# Substitutions in a nanobody directed at a WYL domain-containing protein

The target, from a Paenibacillus WYL domain-containing protein: MKMSIGQTIEMIYLDKAGKITQRTIEVRGIRDGRIRATCLSTGQPRVFLAANILSWRPVPERQHA

The starting nanobody (VHH), which is the binder: QVQLQESGGGLVQPGGSLRLSCAASGTGSSLDVAGWYRQAPGKERELVASITSDGSTYYAESVEGRFTISRDNVKNTLYLQMNSLKPEDTAMYYCRDFWSKSWGQGTQVTVSS

Folding the sequences together gives this model.
């Protein structure tokens, strides 16, 4: 239910261009409607707007992790 | 696998109305976050409307005020009410479930006199 720092999630995100994307992120910070995260596809840090997260879910733990 | 079936398209005169339906079935078929896209011949598929898990909606500027997206969670069905239709709305309309990245086969909407 609640998003936590350190959690890996999948999300459906509405970007600034109006495109809807699916992303997998590791949550690094949550403050003032902003989510600081590492984007797992690129390894790069990024800030997401909580209001633009259309839906999210936890990533299940993988066997090889 | 999520399977999507669109229906409700057809031929309609300018100013007319149509209601599109998208029935979802299969494993994980919740339409938790879903949308309608359209594609006119020779053009890219474009987002028309979307709805989130909490019921918030988004509309493309070209359809704002004329189209309404809705969802029936009991029937697992997504709807698009299209009012005040224009020839520019002529396209194949597709339902998408964003989590599964599934598309339906499409339903044709043709607006002409």
């Amino acid at each position: 239910m609640k998003m936590s720092i350190g959690q890996t999630i999948e999300m459906i995100y509405l970007d600034k261009a109006g495109k809807i994307t699916q992303r997998t992120i590791e949550v690094r910070g949550i403050r003032d409607g902003r989510i600081r995260a590492t984007c797992l596809s690129t390894g790069q840090p990024r800030v997401f707007l909580a209001a633009n997260i259309l839906s999210w879910r936890p990533v299940p733990e993988r066997q090889h992790a | 696998q999520v399977q999507l079936q669109e229906s409700g398209g057809g031929l309609v005169q300018p100013g007319g109305s149509l209601r599109l339906s998208c029935a979802a079935s299969g494993t994980g078929s919740s339409l938790d976050v879903a949308g309608w896209y359209r594609q006119a011949p020779g053009k890219e598929r474009e987002l028309v409307a979307s709805i989130t898990s909490d019921g918030s909606t988004y509309y493309a500027e070209s359809v704002e005020g004329r189209f309404t997206i809705s969802r029936d969670n009991v029937k697992n069905t997504l709807y698009l009410q299209m009012n005040s239709l224009k020839p520019e709305d002529t396209a194949m309309y597709y339902c998408r479930d964003f989590w599964s990245k599934s598309w339906g086969q499409g339903t044709q909407v043709t607006v002409s006199s």

The site lies mainly on the target's β-strands, where hydrophobic Ile12, Ile20 and Leu54 sit among polar residues such as Gln22 and Ser55. The binder meets it with all three complementarity-determining loops (CDRs) and framework residue Leu47. Numbering is sequential along each chain and follows no antibody scheme. All structures and binding effects are computed predictions, not experimental measurements.

## 1. W99L

The binder's Trp99, in CDR3, lies against target Glu10, Met11, Ile12, Gln22, Ser55, Trp56 and Arg57, and hydrogen-bonds to Ser55. With W99L in place, the binder is predicted to underperform the starting design. No reliable binding arrangement emerges. Leucine is hydrophobic, but probably too small to replace the indole ring.

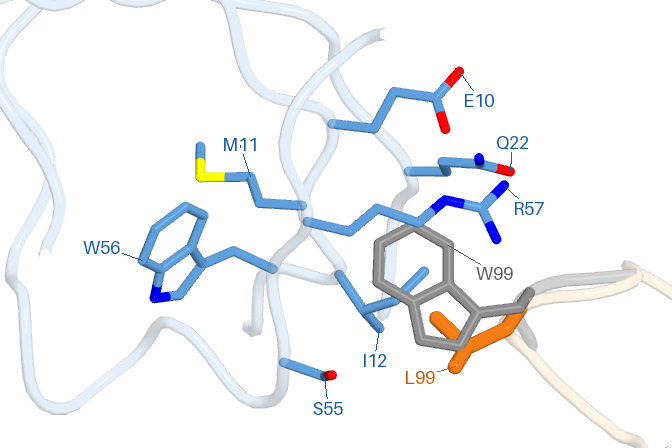
W99L overlaid on the earlier pose near target Ile12, Ser55 and Trp56, with the old side chain gray, the new one orange and target residues blue. Here and below, any dashes link polar atoms that lie close in one sampled model; the text follows the consensus of the predictions, so the two can differ.

## 2. V33D

Val33, in the binder's CDR1, nestles against target Ile12, Leu54 and Ser55. The predicted effect of V33D on binding is a reduction. The mutant's placement is uncertain, but burying a carboxylate beside two hydrophobic side chains is likely to be costly.

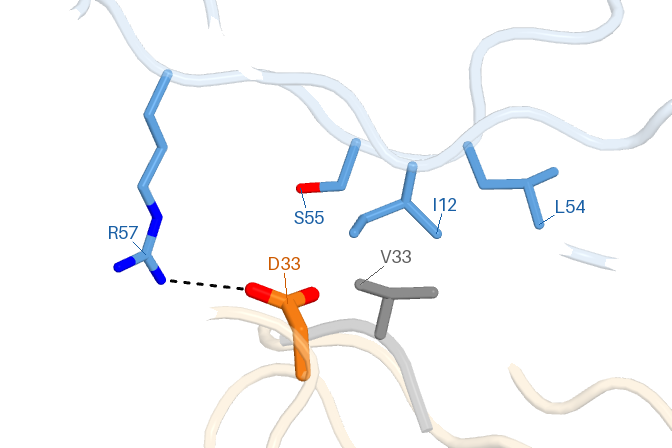
V33D with target Ile12, Leu54, Ser55 and Arg57.

## 3. T52A, F98L and W99H

Three binder side chains shrink: Thr52 (CDR2), which touches target Leu54; Phe98 (CDR3), which covers target Ile12 and Ile20; and Trp99. This sequence is predicted to bind more loosely than the starting design, and it finds no clear position. Lost packing surface is a plausible cause, though the substitutions cannot be judged separately.

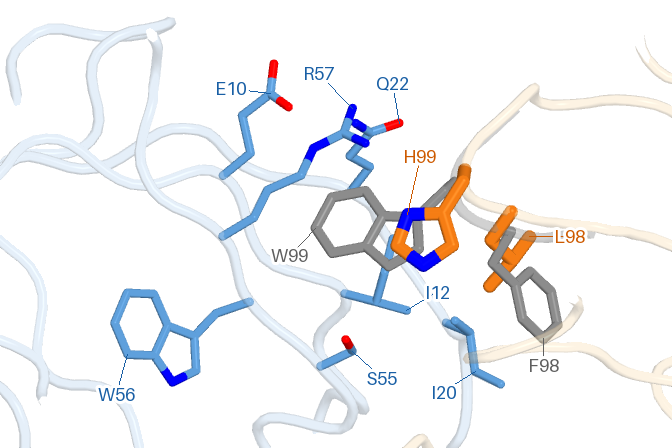
W99H and F98L overlaid on the earlier pose, near target Ile12, Ile20 and Ser55.

## 4. S50R, W99D and K101Q

Alongside Trp99, this mutant changes binder Ser50 (CDR2) and Lys101 (CDR3), which only graze target Ile20 and Gln22, respectively. The computed result is a loss of binding relative to the starting design. No dependable complex is modelled. Exchanging the broad indole for a small charged group may be enough to explain this.

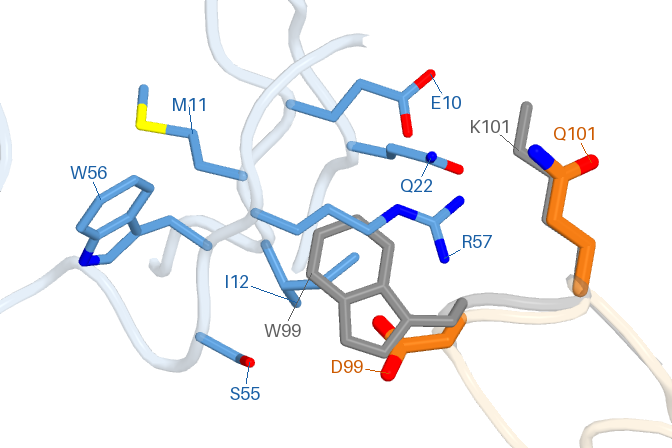
W99D and K101Q overlaid on the earlier pose, near target Ile12, Gln22 and Ser55.

## 5. S50R, Y58V and F98G

Binder Ser50 again becomes arginine, Tyr58 (CDR2) lightly brushes target Gly18 before its replacement, and Phe98 loses its whole side chain. Predicted binding regresses from the starting design. The geometry is unresolved; glycine would presumably leave target Ile12 and Ile20 less covered, although the other substitutions may contribute.

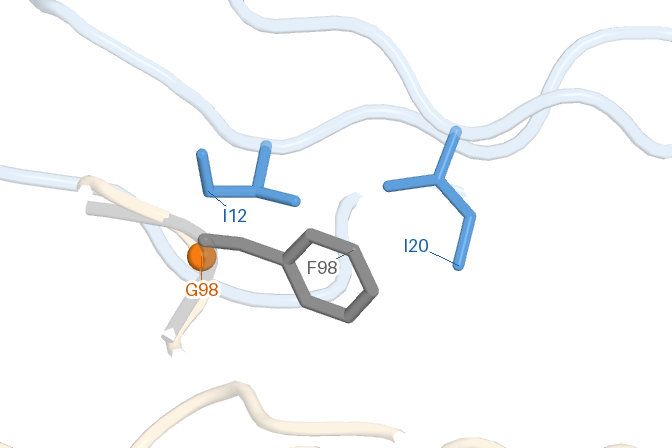
F98G overlaid on the earlier pose, with target Ile12 and Ile20.

## 6. S50G, T52L and K101S

These substitutions alter the binder's contact with target Leu54, through Thr52, and its marginal contacts with Ile20 and Gln22. The mutant appears, in the prediction, to underperform the starting design. It has no trustworthy placement, and the modest original contacts do not explain the loss.

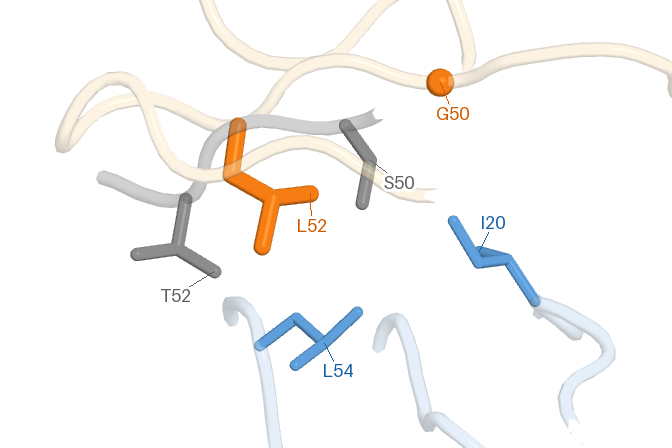
T52L and S50G with target Ile20 and Leu54.

## 7. T52W

Binder Thr52, which touches only target Leu54, becomes tryptophan. The predicted effect on binding is an improvement, and T52W is carried forward as the best design so far.

Trp52 reaches target Leu14, Ala51, Asn52, Ile53 and Leu54. Binder Ser53 gains a backbone-to-backbone hydrogen bond with target Leu54 and packs against Ser55, while binder Phe98 now also meets Leu54. The gain probably reflects both broader coverage and closer seating of CDR2.

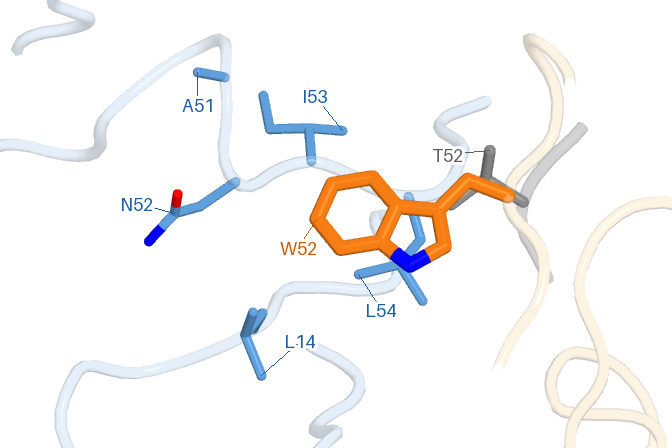
T52W with target Leu14, Ala51, Asn52, Ile53 and Leu54.

## 8. S50K

In the T52W design, binder Ser50 just reaches target Leu54. The sequence containing S50K is predicted to bind far more loosely than that design. No convincing complex forms in the model, perhaps because a long, charged side chain cannot fit beside the hydrophobic patch.

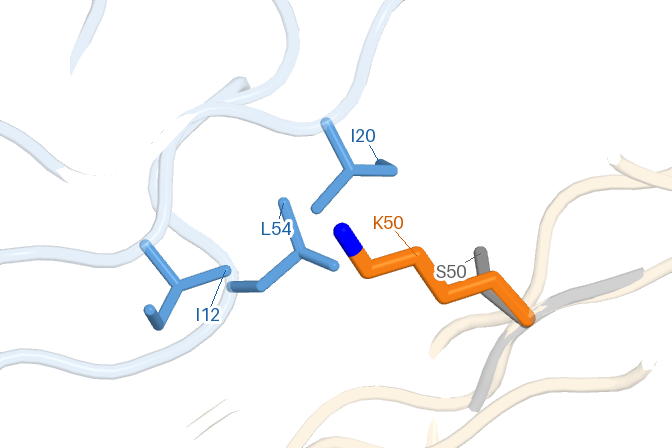
S50K overlaid on the earlier pose, with target Ile12, Ile20 and Leu54.

## 9. W99R

Binder Trp99 still spans the surface from target Glu10 to Arg57. For W99R, the computed result is a large loss relative to the best design so far. Its orientation is undetermined. Arginine can donate hydrogen bonds, but it likely packs less well than indole and would bring positive charge near target Arg57.

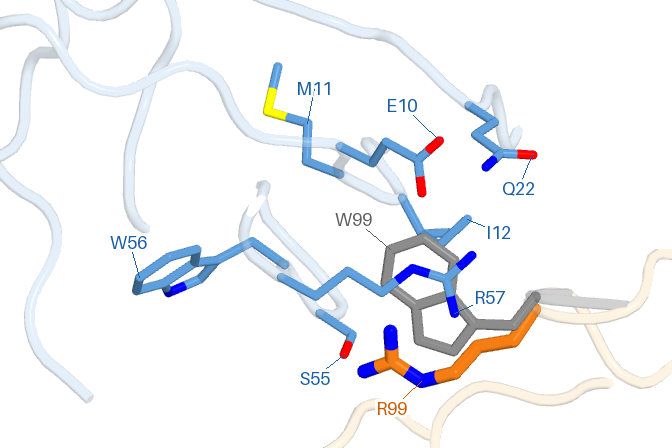
W99R overlaid on the earlier pose, near target Glu10, Ser55 and Arg57.

## 10. S50M

Binder Ser50, at the edge of target Leu54, now becomes uncharged methionine. Predicted binding falls far below the best design so far, with no settled arrangement. Since methionine and lysine both fare badly, limited space is a likelier explanation than charge alone.

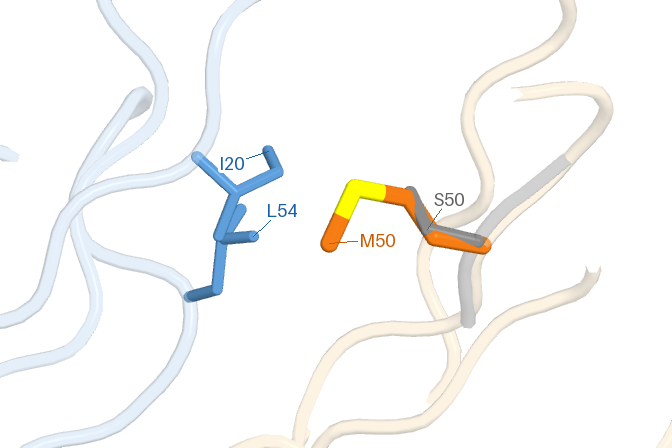
S50M with target Ile20 and Leu54.

## 11. W99F

Phenylalanine keeps an aromatic ring where binder Trp99 packs broadly and hydrogen-bonds to target Ser55. With W99F in place, the binder is predicted to underperform the best design so far by a wide margin. Its placement is unreliable. Aromaticity seems insufficient: the indole's size, its NH group, or both may matter.

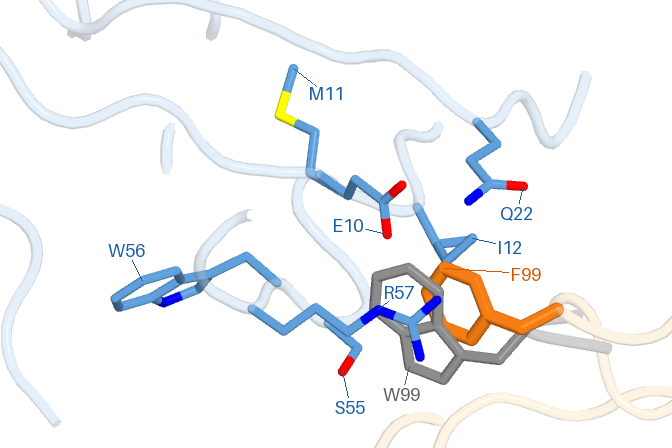
W99F overlaid on the earlier pose, near target Ile12, Ser55 and Trp56.

## 12. D32K, F98I and K101S

Binder Asp32 (CDR1) hydrogen-bonds to target Ser55, Phe98 covers Ile12, Ile20 and Leu54, and Lys101 skims Gln22. The predicted effect of replacing all three is a large reduction in binding. No firm structure results. Charge reversal and loss of the flat ring are both possible causes.

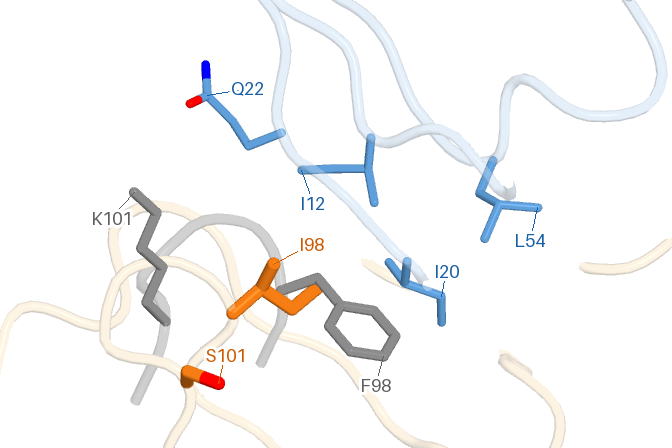
F98I and K101S with target Ile12, Ile20, Gln22 and Leu54.

## 13. F98A

Here binder Phe98 alone changes, leaving a methyl group to face target Ile12, Ile20 and Leu54. The mutant is predicted to bind far more loosely than the best design so far. It cannot be placed with confidence, which suggests that the ring supplies essential hydrophobic packing.

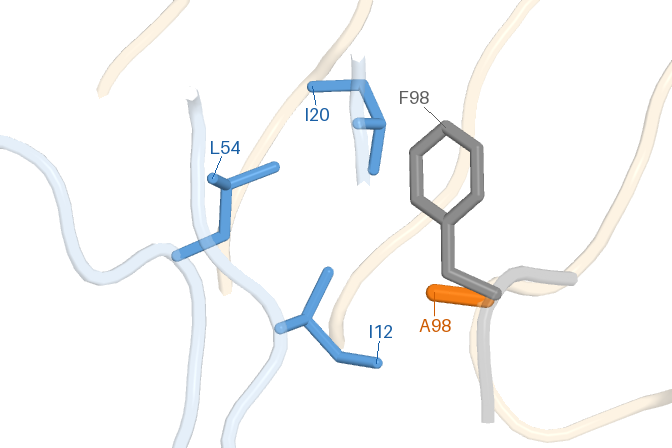
F98A overlaid on the earlier pose, with target Ile12, Ile20 and Leu54.

## 14. V33R, Y58W and F98W

Three binder residues grow: Val33 and Phe98, which share target Ile12 and Leu54, and Tyr58, which now rests on target Leu14. The computed result is a large loss relative to the best design so far. The complex is poorly defined. Crowding or a buried charge could be responsible, but no single substitution is isolated.

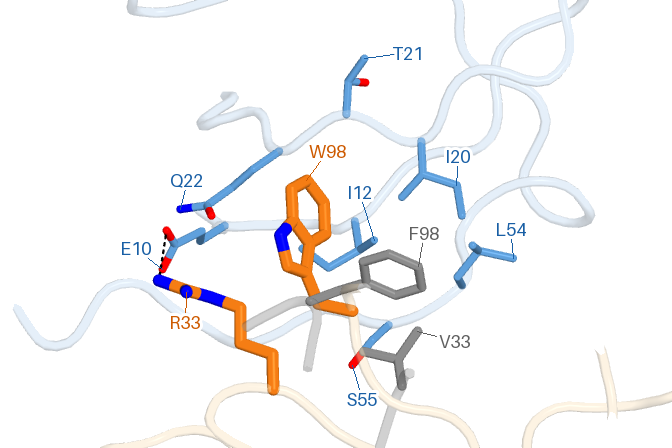
F98W and V33R near target Ile12, Ile20, Leu54 and Ser55.

## 15. W99N

Asparagine offers a small polar amide in place of binder Trp99, with its broad packing and hydrogen bond to target Ser55. Predicted binding regresses sharply from the best design so far. Again no credible arrangement appears, and hydrogen-bonding ability probably cannot compensate for the missing ring surface.

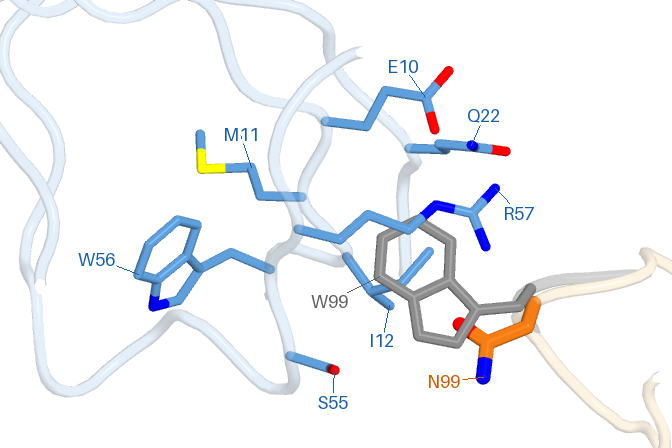
W99N overlaid on the earlier pose, near target Ile12, Gln22 and Ser55.

## 16. Y58H

Binder Tyr58, which leans on target Leu14, becomes the smaller histidine. With Y58H in place, the binder is predicted to outbind the best design so far by a wide margin, and the substitution joins T52W. His58 makes no persistent target contact, so the contacts do not explain the gain. Tyrosine may have been an awkward fit.

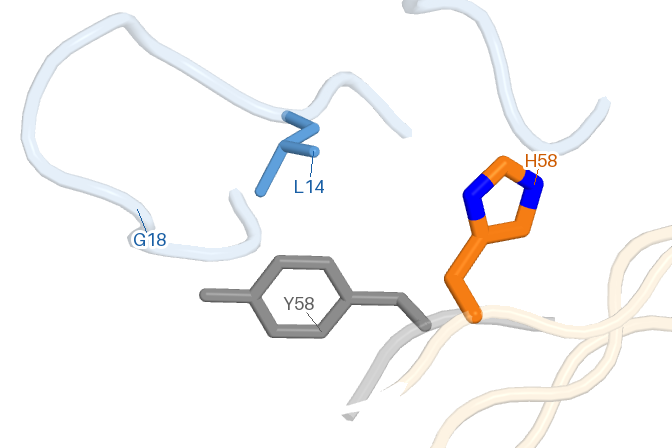
Y58H with target Leu14 and Gly18.

## 17. V33P, W52S and F98Y

Binder Val33 touches target Ile12, Leu54 and Ser55; Trp52 touches Leu14, Asn52, Ile53 and Leu54; and Phe98 touches Ile12, Ile20 and Leu54. The predicted effect of the three substitutions is an improvement on the best design so far, and all are carried forward with Y58H.

Pro33 and Tyr98 keep their predecessors' contacts, while Ser52 retains only target Leu54. Binder Ser53 gains a hydrogen bond to target Ser55, and His58 packs against Leu14. Binder Asp32 loses its bond to Ser55, and Lys101 its contact with Gln22. Proline may stiffen CDR1, but credit cannot be divided among the three. A large residue at binder position 52 is evidently dispensable in this combination.

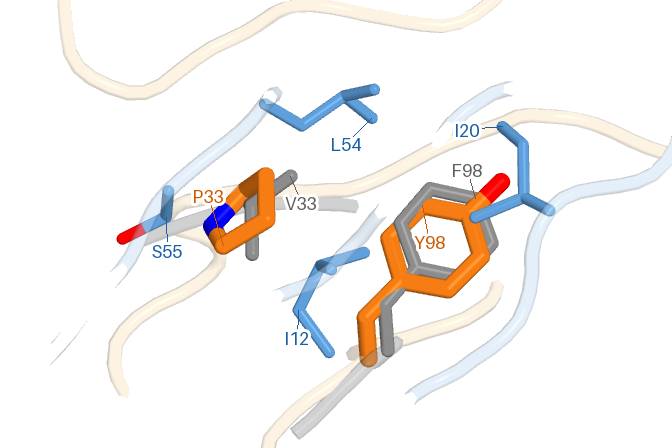
F98Y and V33P with target Ile12, Ile20, Leu54 and Ser55.

## 18. G28S, S53E and H58N

Binder Gly28 (CDR1) has no lasting target contact, Ser53 hydrogen-bonds to target Leu54 and Ser55, and His58 touches Leu14. This sequence is predicted to bind about as tightly as the best design so far, and the substitutions are not kept. Ser28 makes no steady contact either, and Asn58 still meets Leu14. Glu53 loses one bond to Leu54 but keeps the backbone pairing, and both bonds to and packs against Ser55. This largely preserved network may explain the parity.

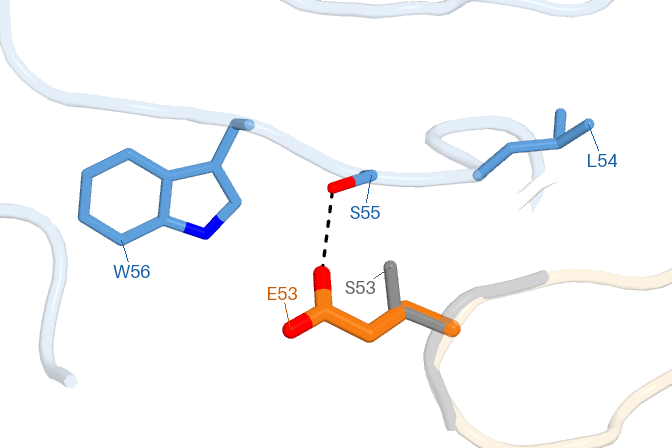
S53E with target Leu54, Ser55 and Trp56.

## What the target wants from a binder

The best design overall is mutant 17, which differs from the start by V33P, T52S, Y58H and F98Y: QVQLQESGGGLVQPGGSLRLSCAASGTGSSLDPAGWYRQAPGKERELVASISSDGSTHYAESVEGRFTISRDNVKNTLYLQMNSLKPEDTAMYYCRDYWSKSWGQGTQVTVSS

It is predicted to bind far better than the starting design, with a confidently modelled interface.

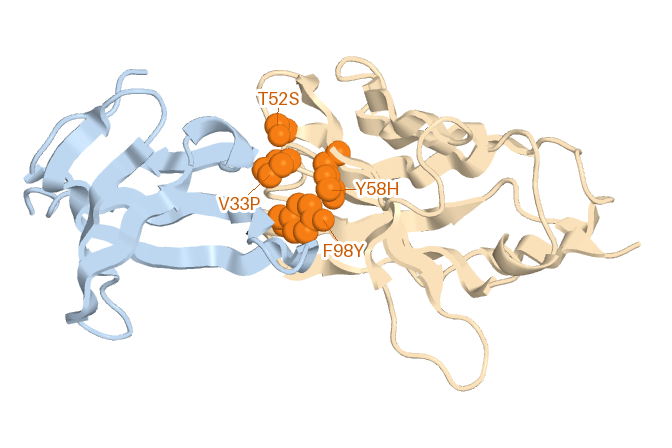
The final complex, with the target pale blue, the binder pale orange and side chains that differ from the start as orange spheres.

The predictions favor two aromatic anchors in the binder's CDR3: tryptophan at 99, packing broadly and hydrogen-bonding to target Ser55, and phenylalanine or tyrosine at 98, covering target Ile12, Ile20 and Leu54. Binder position 33 suits compact, nonpolar valine or proline, while binder Leu47, never varied, also rests on target Ile20.

In CDR2, they favor serine at 50 and a backbone hydrogen bond from position 53 to target Leu54. Position 52 accepts tryptophan or serine, depending on context. At 58, beside target Leu14, histidine is preferred to tyrosine, and asparagine is tolerated in combination.

The predictions argue against replacing binder Trp99, removing the ring at 98, placing charge at 33 or putting a long side chain at 50.